Student: The target is a DUF6894 domain-containing protein from Sphingomonas.

Target sequence: MPRWYFHLYQAGDLLLDPEGVEIADLAEVRTRAVAWARDIIAADARNGALYLDTRLCVADDRGATVLDIAFADAIAVVPGRDTVA

Starting nanobody, numbered sequentially: QVQLVESGGGLVQAGGSLRLSCAASRRISSAYIMAWFRQAPGKEREFVAKINWLDDSTTYGDSVKGRFTISRDKGKNTVYLQMDSLKPEDTAVYYCAARVAFGGSSSDSSFNYWGQGTQVTVSS

Predicted starting complex, target first:
């Protein structure tokens, strides 16, 4: 099974994934990457912060980036009815 | 570039207690797992405890289960290690460490941010 590495860039920190995860294909990799980003966003929101400039970069076992997901793109921010300029 | 600073080490008699603190230089997001490791002279670094910032789940090394408690103060960017029923074999330099929350390894090679350590000495 291919192995994929979920590296994260946040606030000037690079959080390398030295272990990786065996996942059968890239479609499942994307599904799990988005779910993980949303889990982090939800927990951060519970603690009163959003770090939407965070990026999740998934690499294959040759080190090539195969996905690059901004946290801002993992969710939709839906404004209230009192939309401001 | 997060910096981790340990404090609270010292000399204590066997059976006593100490509380270690690890302060992060900035707010720690739910993208992190925080942990304590220790290293006694002439020994390899040993996993002590970790806390997943996402869900507050905790894991302990077998030698400290039931005696040590890891916790956090979200508002102060601080992780604590409460050490009770201390034994001479708990004598070591204690390190605070951080890794990405994805994956779950307690191996020291999985942690890429480290403090400088604080000495704990337990006298018999």
């Amino acid at each position: 099974m291919p192995r994929w590495y979920f590296h994260l860039y946040q606030a000037g920190d690079l959080l390398l994934d030295p272990e990786g995860v065996e996942i059968a294909d890239l479609a499942e990799v994307r599904t799990r990457a988005v779910a993980w980003a949303r889990d982090i966003i939800a927990a951060d929101a519970r603690n009163g912060a959003l770090y939407l400039d965070t990026r999740l970069c998934v690499a294959d076992d040759r080190g090539a980036t195969v996905l690059d997901i901004a946290f801002a793109d993992a969710i939709a921010v839906v404004p209230g009815r009192d939309t401001v300029a | 570039q997060v910096q981790l600073v340990e404090s609270g080490g010292g000399l204590v008699q066997a059976g006593g207690s100490l509380r270690l603190s690890c302060a992060a230089s900035r707010r720690i997001s739910s993208a992190y797992i925080m942990a304590w490791f220790r290293q006694a002279p002439g020994k390899e670094r040993e996993f002590v405890a970790k806390i997943n910032w996402l869900d507050d789940s905790t894991t302990y090394g077998d030698s400290v289960k039931g005696r040590f408690t890891i916790s956090r103060d979200k508002g102060k960017n601080t992780v604590y290690l409460q050490m009770d029923s201390l034994k001479p074999e708990d004598t070591a330099v204690y390190y605070c460490a951080a890794r990405v929350a994805f994956g779950g390894s307690s191996s020291d090679s999985s942690f890429n941010y480290w403090g400088q350590g604080t000495q704990v000495t337990v006298s018999s």

Tutor: All structures and binding effects here are computed estimates, untested by experiment.

Student: The first trial changes the binder's glycine 104 to threonine and asparagine 112 to aspartate, both in CDR3. Gly104 grazes target Glu19, and Asn112 hydrogen-bonds to target Leu14's backbone. What does this do to binding?

Tutor: Predicted binding strengthens, making this the running best. Thr104's backbone bonds to target Glu19, and Asp112 to target Leu16's backbone. Either may help anchor the loop.

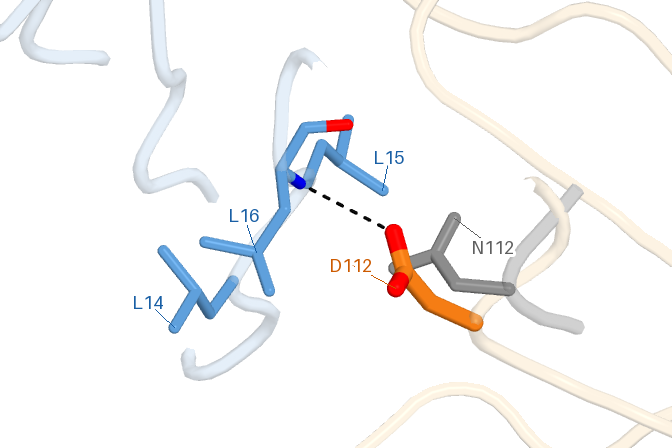
Asparagine 112 to aspartate beside target Leu14, Leu15 and Leu16, with the old side chain gray, the new orange and the target blue. Only one of the repeated predictions is pictured each time, with dashes for its possible hydrogen bonds; the text goes by what most predictions agree on, which may be fewer bonds.

Student: In CDR1, Ser29 bonds to target Gln10 and rests against Tyr51, while Tyr32 bonds to target Asp13 and covers Leu15. Would serine 29 to threonine with tyrosine 32 to histidine make a poorer binder?

Tutor: Yes, a far poorer one is predicted, with no reliable pose. Histidine may fall short of target Asp13, or threonine may crowd its site.

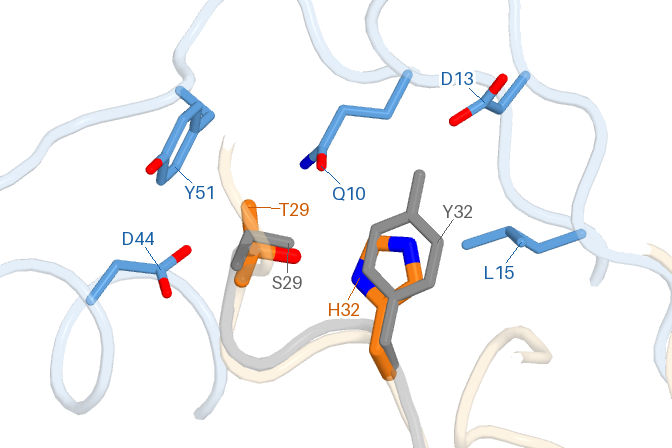
Serine 29 to threonine and tyrosine 32 to histidine, overlaid on the earlier pose near target Gln10, Asp13 and Tyr51.

Student: Thr104 holds target Glu19 through its backbone. Is threonine 104 to serine bad news?

Tutor: The predicted news is neutral, and threonine stays. Serine keeps that bond, so the methyl group seems dispensable.

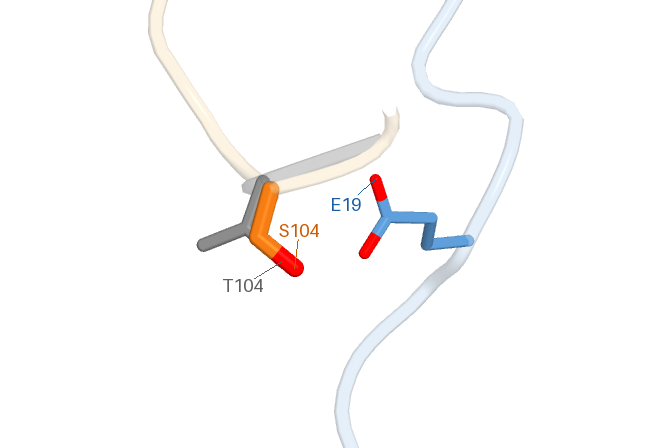
Threonine 104 to serine beside target Glu19.

Student: CDR1's Ser30 bonds to target Asp44 through backbone and side chain. How does serine 30 to alanine compare with the running best?

Tutor: It is predicted to bind more tightly and is kept. The backbone bond survives, and binder Ser29 now bonds to that aspartate, perhaps replacing the lost hydroxyl.

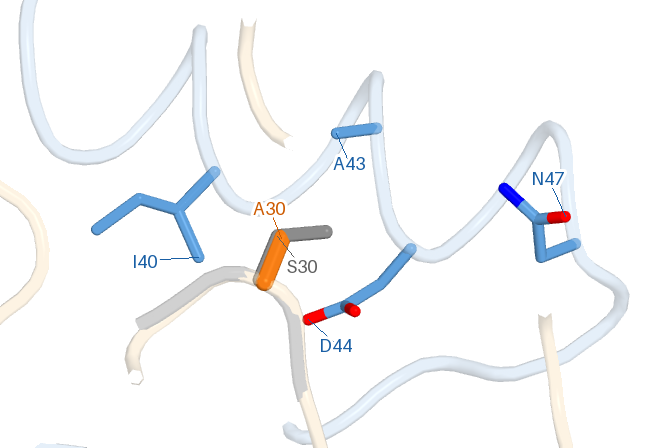
Serine 30 to alanine near target Ile40, Ala43 and Asp44.

Student: Arg26 touches target Ala11 and forms a salt bridge with Asp13, Phe102 contacts target Phe6 and Trp36, and Asp112 bonds to target Leu16's backbone. What follows from arginine 26 to tryptophan, phenylalanine 102 to alanine and aspartate 112 to tyrosine?

Tutor: Predicted binding weakens greatly. Trp26 finds no steady partner, Ala102 offers the same aromatics less surface, and Tyr112 merely leans on target Leu16. Binder Val2 and Tyr32 also lose their bonds to target Asp13, so several losses probably add up.

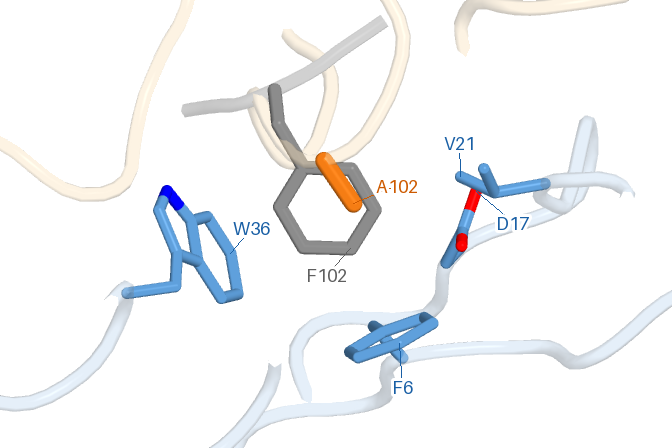
Phenylalanine 102 to alanine near target Phe6 and Trp36.

Student: Ala30's backbone bonds to target Asp44, Arg99 pairs with target Glu19, and Phe102 meets target Phe6 and Trp36. Would alanine 30 to serine, arginine 99 to phenylalanine and phenylalanine 102 to tyrosine weaken the binder?

Tutor: Yes, greatly, in the prediction, and no dependable pose emerges. Undoing the alanine gain, removing a salt bridge and putting a hydroxyl into a greasy site could each contribute.

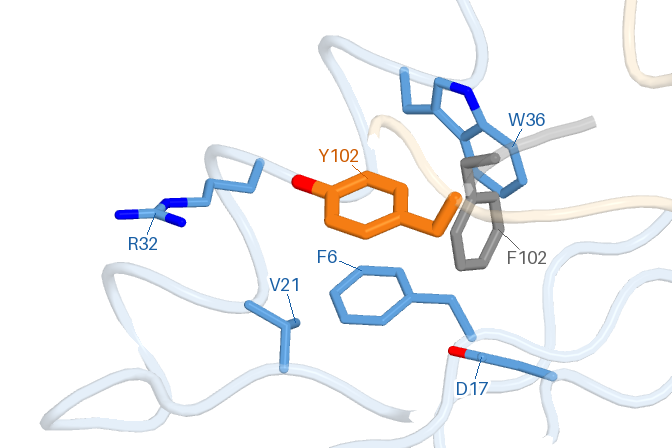
Phenylalanine 102 to tyrosine near target Phe6, Val21 and Trp36.

Student: CDR2's Trp53 brushes target Ala43 and Asn47, Arg99 pairs with target Glu19, and Ala101 has no steady partner. Are tryptophan 53 to leucine, arginine 99 to lysine and alanine 101 to proline bad news?

Tutor: Yes, predicted binding suffers badly, without a trustworthy pose. CDR3 may be distorted, but no single change can be blamed.

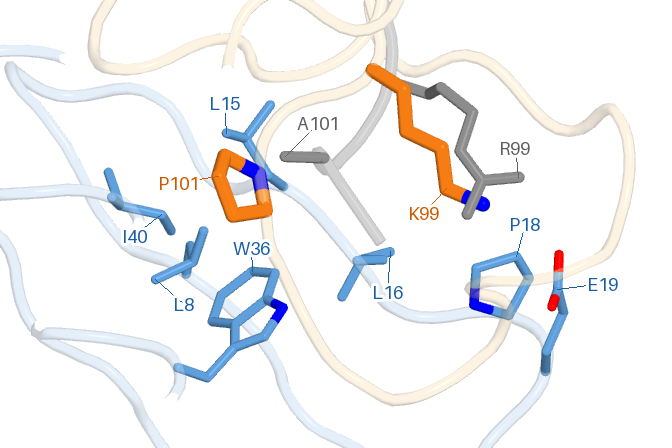
Alanine 101 to proline and arginine 99 to lysine, overlaid on the earlier pose near target Leu8 and Glu19.

Student: Val100 lies against target Leu8, Leu15 and Leu16, whose backbone Asp112 also holds, while Ala101 is free. Describe the variant with valine 100 to asparagine, alanine 101 to proline and aspartate 112 to asparagine.

Tutor: It is expected to bind about like the running best, which stands. Asn100 bonds to the backbones of target Phe6 and Leu15, Pro101 meets target Leu8, and Asn112 trades its bond for contact with Leu15. Gains and losses may cancel.

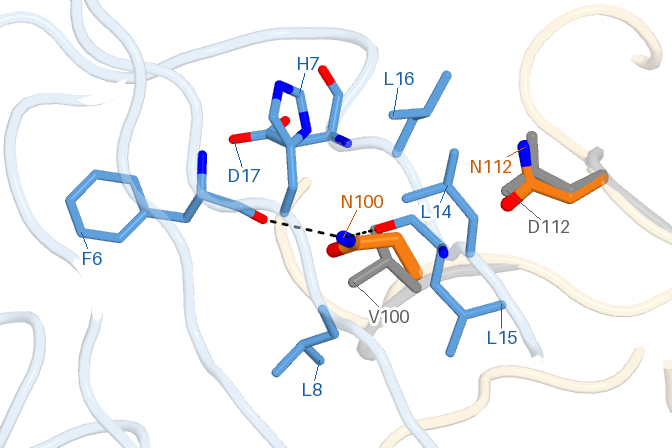
Valine 100 to asparagine and aspartate 112 to asparagine near target Phe6, Leu15 and Leu16.

Student: Trp53 skims target Ala43 and Asn47, and Gly103 skims target Glu19. What is the effect of tryptophan 53 to leucine with glycine 103 to valine?

Tutor: Predicted binding becomes much weaker, and the pose is uncertain. Such light contacts don't explain the drop.

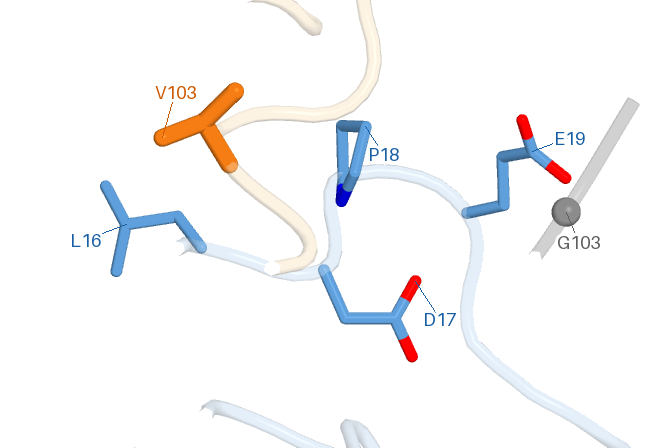
Glycine 103 to valine, overlaid on the earlier pose near target Asp17 and Glu19.

Student: Ile28 has no steady partner, Val100 touches target Leu8, Leu15 and Leu16, and Gly103 grazes target Glu19. Would isoleucine 28 to leucine, valine 100 to asparagine and glycine 103 to valine give a poorer binder?

Tutor: No, a better one is predicted, and all three are kept. Leu28 stays free, Asn100 bonds to the backbones of target Phe6 and Leu15, and Val103 lies against target Asp17 and Glu19. Binder Thr104 adds a bond to Glu19, while Arg99 loses its salt bridge. Satisfying the target's backbone may help, though no change is isolated.

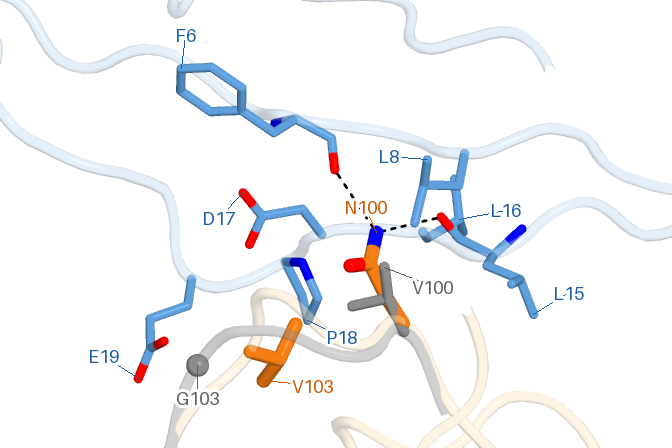
Valine 100 to asparagine and glycine 103 to valine near target Phe6, Leu15 and Glu19.

Student: Thr104 bonds to target Glu19, Ser110 grazes target Pro18, and Tyr113 covers target Asp13 and Leu15 while bonding to Leu14's backbone. Do threonine 104 to phenylalanine, serine 110 to tryptophan and tyrosine 113 to isoleucine hurt?

Tutor: Yes, predicted binding falls sharply. Phe104 reaches target Val21 and Trp36, Trp110 meets target Leu16 and Pro18, and Ile113 keeps the packing. The hydrogen bonds at 104 and 113 vanish, and greasy contact apparently cannot compensate.

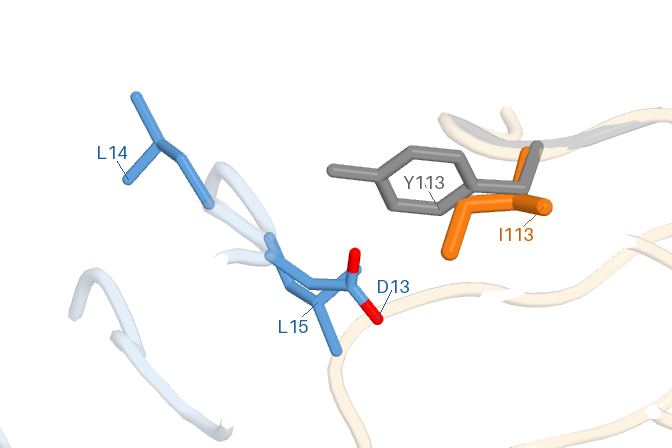
Tyrosine 113 to isoleucine beside target Asp13, Leu14 and Leu15.

Student: Ile33 and Ser106 lack steady partners, and Arg99 now only brushes target Leu15. How do isoleucine 33 to valine, arginine 99 to lysine and serine 106 to asparagine compare?

Tutor: Tighter binding is predicted, giving a new running best. None gains a contact, so the cause is unclear, though binder Arg26 now touches target Ala11 and Val103 reaches Pro18.

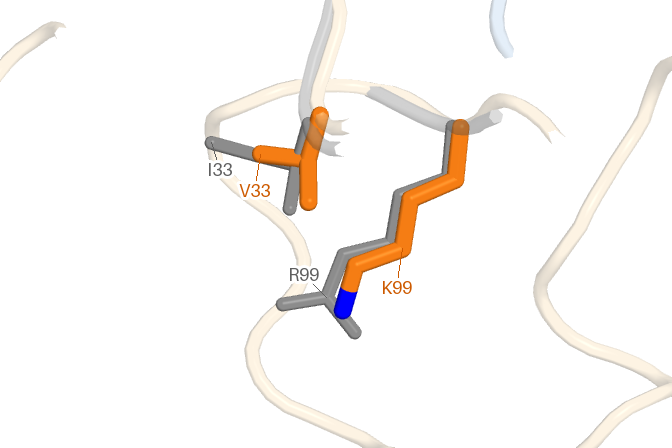
Arginine 99 to lysine and isoleucine 33 to valine, with no target residue close enough to draw.

Student: Ser29 engages target Gln10 and Tyr51, Phe102 nestles among target Leu8, Trp36, Ile40 and Leu56, and Ser105's backbone holds target Glu19. What comes of serine 29 to isoleucine, phenylalanine 102 to tyrosine and serine 105 to glycine?

Tutor: Predicted binding weakens greatly and the pose shifts. Ile29 only grazes target Ile40, Gly105 loses the bond, and Tyr102 ends up by target Leu16. The hydrophobic pocket may reject a hydroxyl.

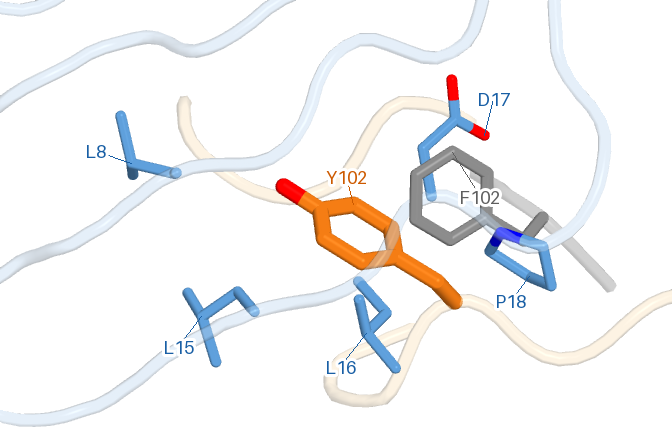
Phenylalanine 102 to tyrosine near target Leu8 and Leu16, with the old binder overlaid on the new pose.

Student: Arg27 bonds to target Asn47's backbone, Tyr32 to target Gln10 and Asp13, and Asn100 to the target's Phe6 and Leu15 backbones. Would arginine 27 to phenylalanine, tyrosine 32 to serine and asparagine 100 to arginine leave a poorer binder?

Tutor: Yes, far poorer by prediction, with no credible pose. Phenylalanine's ring cannot make that bond, serine is short, and arginine is probably too bulky.

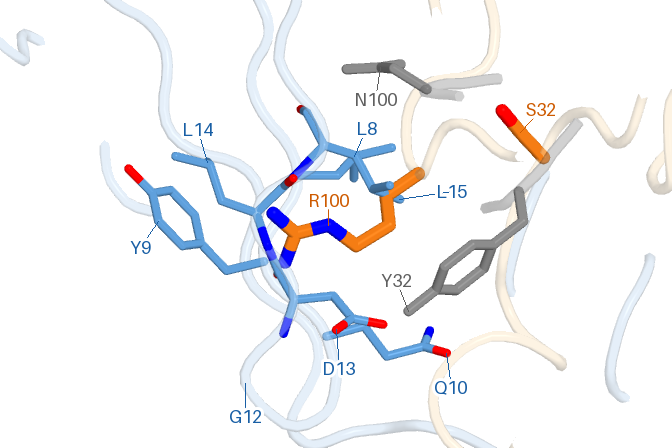
Asparagine 100 to arginine and tyrosine 32 to serine, overlaid on the earlier pose near target Asp13 and Leu15.

Student: Arg27 and Asn100 hold those same target backbones, and Phe102 fills its pocket. Are arginine 27 to glutamine, asparagine 100 to arginine and phenylalanine 102 to histidine bad news?

Tutor: Yes, predicted binding drops steeply, again without a reliable pose. Arg100 is a recurring suspect, and histidine may be too polar for the pocket.

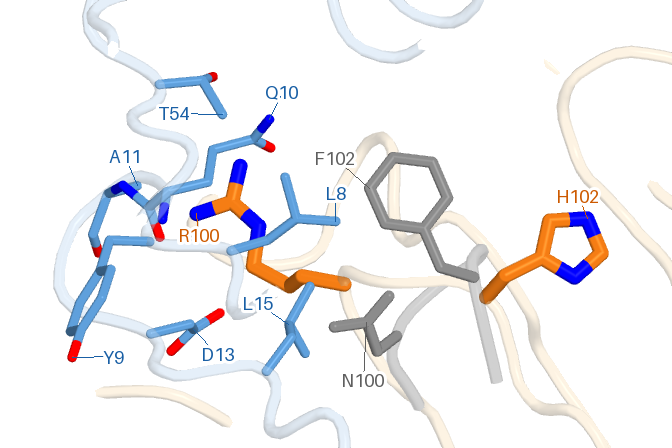
Phenylalanine 102 to histidine and asparagine 100 to arginine, overlaid on the earlier pose near target Leu8 and Leu15.

Student: Trp53 rests on target Asn47, and Ala101 grazes target Leu8. How does tryptophan 53 to leucine with alanine 101 to isoleucine compare?

Tutor: It is predicted to bind more tightly and is kept. Leu53 has no steady partner, and Ile101 brushes target Leu8 and Ile40. Binder Ala30 and Leu54 gain contact with target Ile40 and Ala43, suggesting subtle repacking. Leu53 appeared in two earlier losses, so context seems to matter.

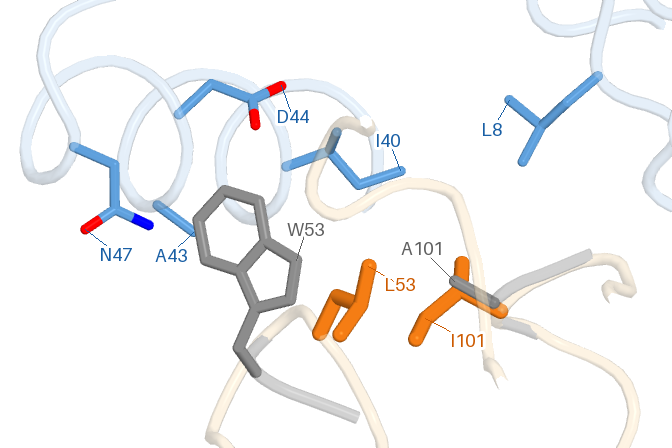
Tryptophan 53 to leucine and alanine 101 to isoleucine near target Leu8, Ile40 and Asn47.

Student: Which design is best overall?

Tutor: That one, with a confidently modelled interface and far stronger predicted binding than the start: QVQLVESGGGLVQAGGSLRLSCAASRRLSAAYVMAWFRQAPGKEREFVAKINLLDDSTTYGDSVKGRFTISRDKGKNTVYLQMDSLKPEDTAVYYCAAKNIFVTSNSDSSFDYWGQGTQVTVSS

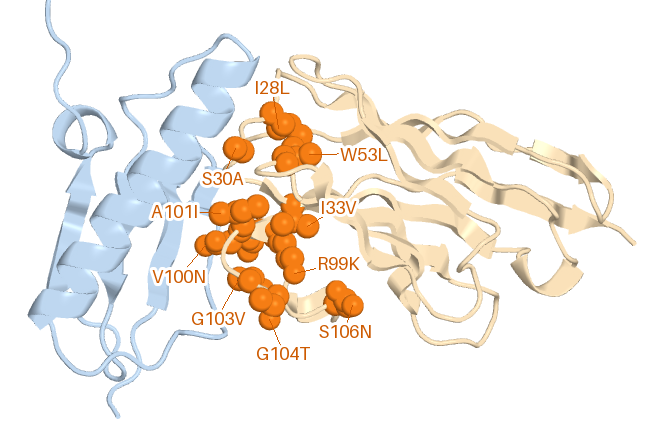
The final complex, with the target pale blue, the binder pale orange and changed side chains as orange spheres.

Student: What does this target want from a binder?

Tutor: The predictions favor phenylalanine at binder position 102, against the target's Phe6, Leu8, Trp36 and Ile40. They favor hydrogen bonds to exposed target backbone from Asn100, Asp112, Tyr113 and Arg27. Target Asp13 suits the binder's Arg26 and Tyr32, target Asp44 suits small residues at 29 and 30, and target Glu19 suits Val103 followed by small hydroxyl-bearing residues at 104 and 105.

They disfavor smaller or more polar residues at 102, arginine at 100, replacing Ser29 or Tyr32, and trading hydrogen bonds for bulk. Most changes came in groups, so these individual preferences remain inferences.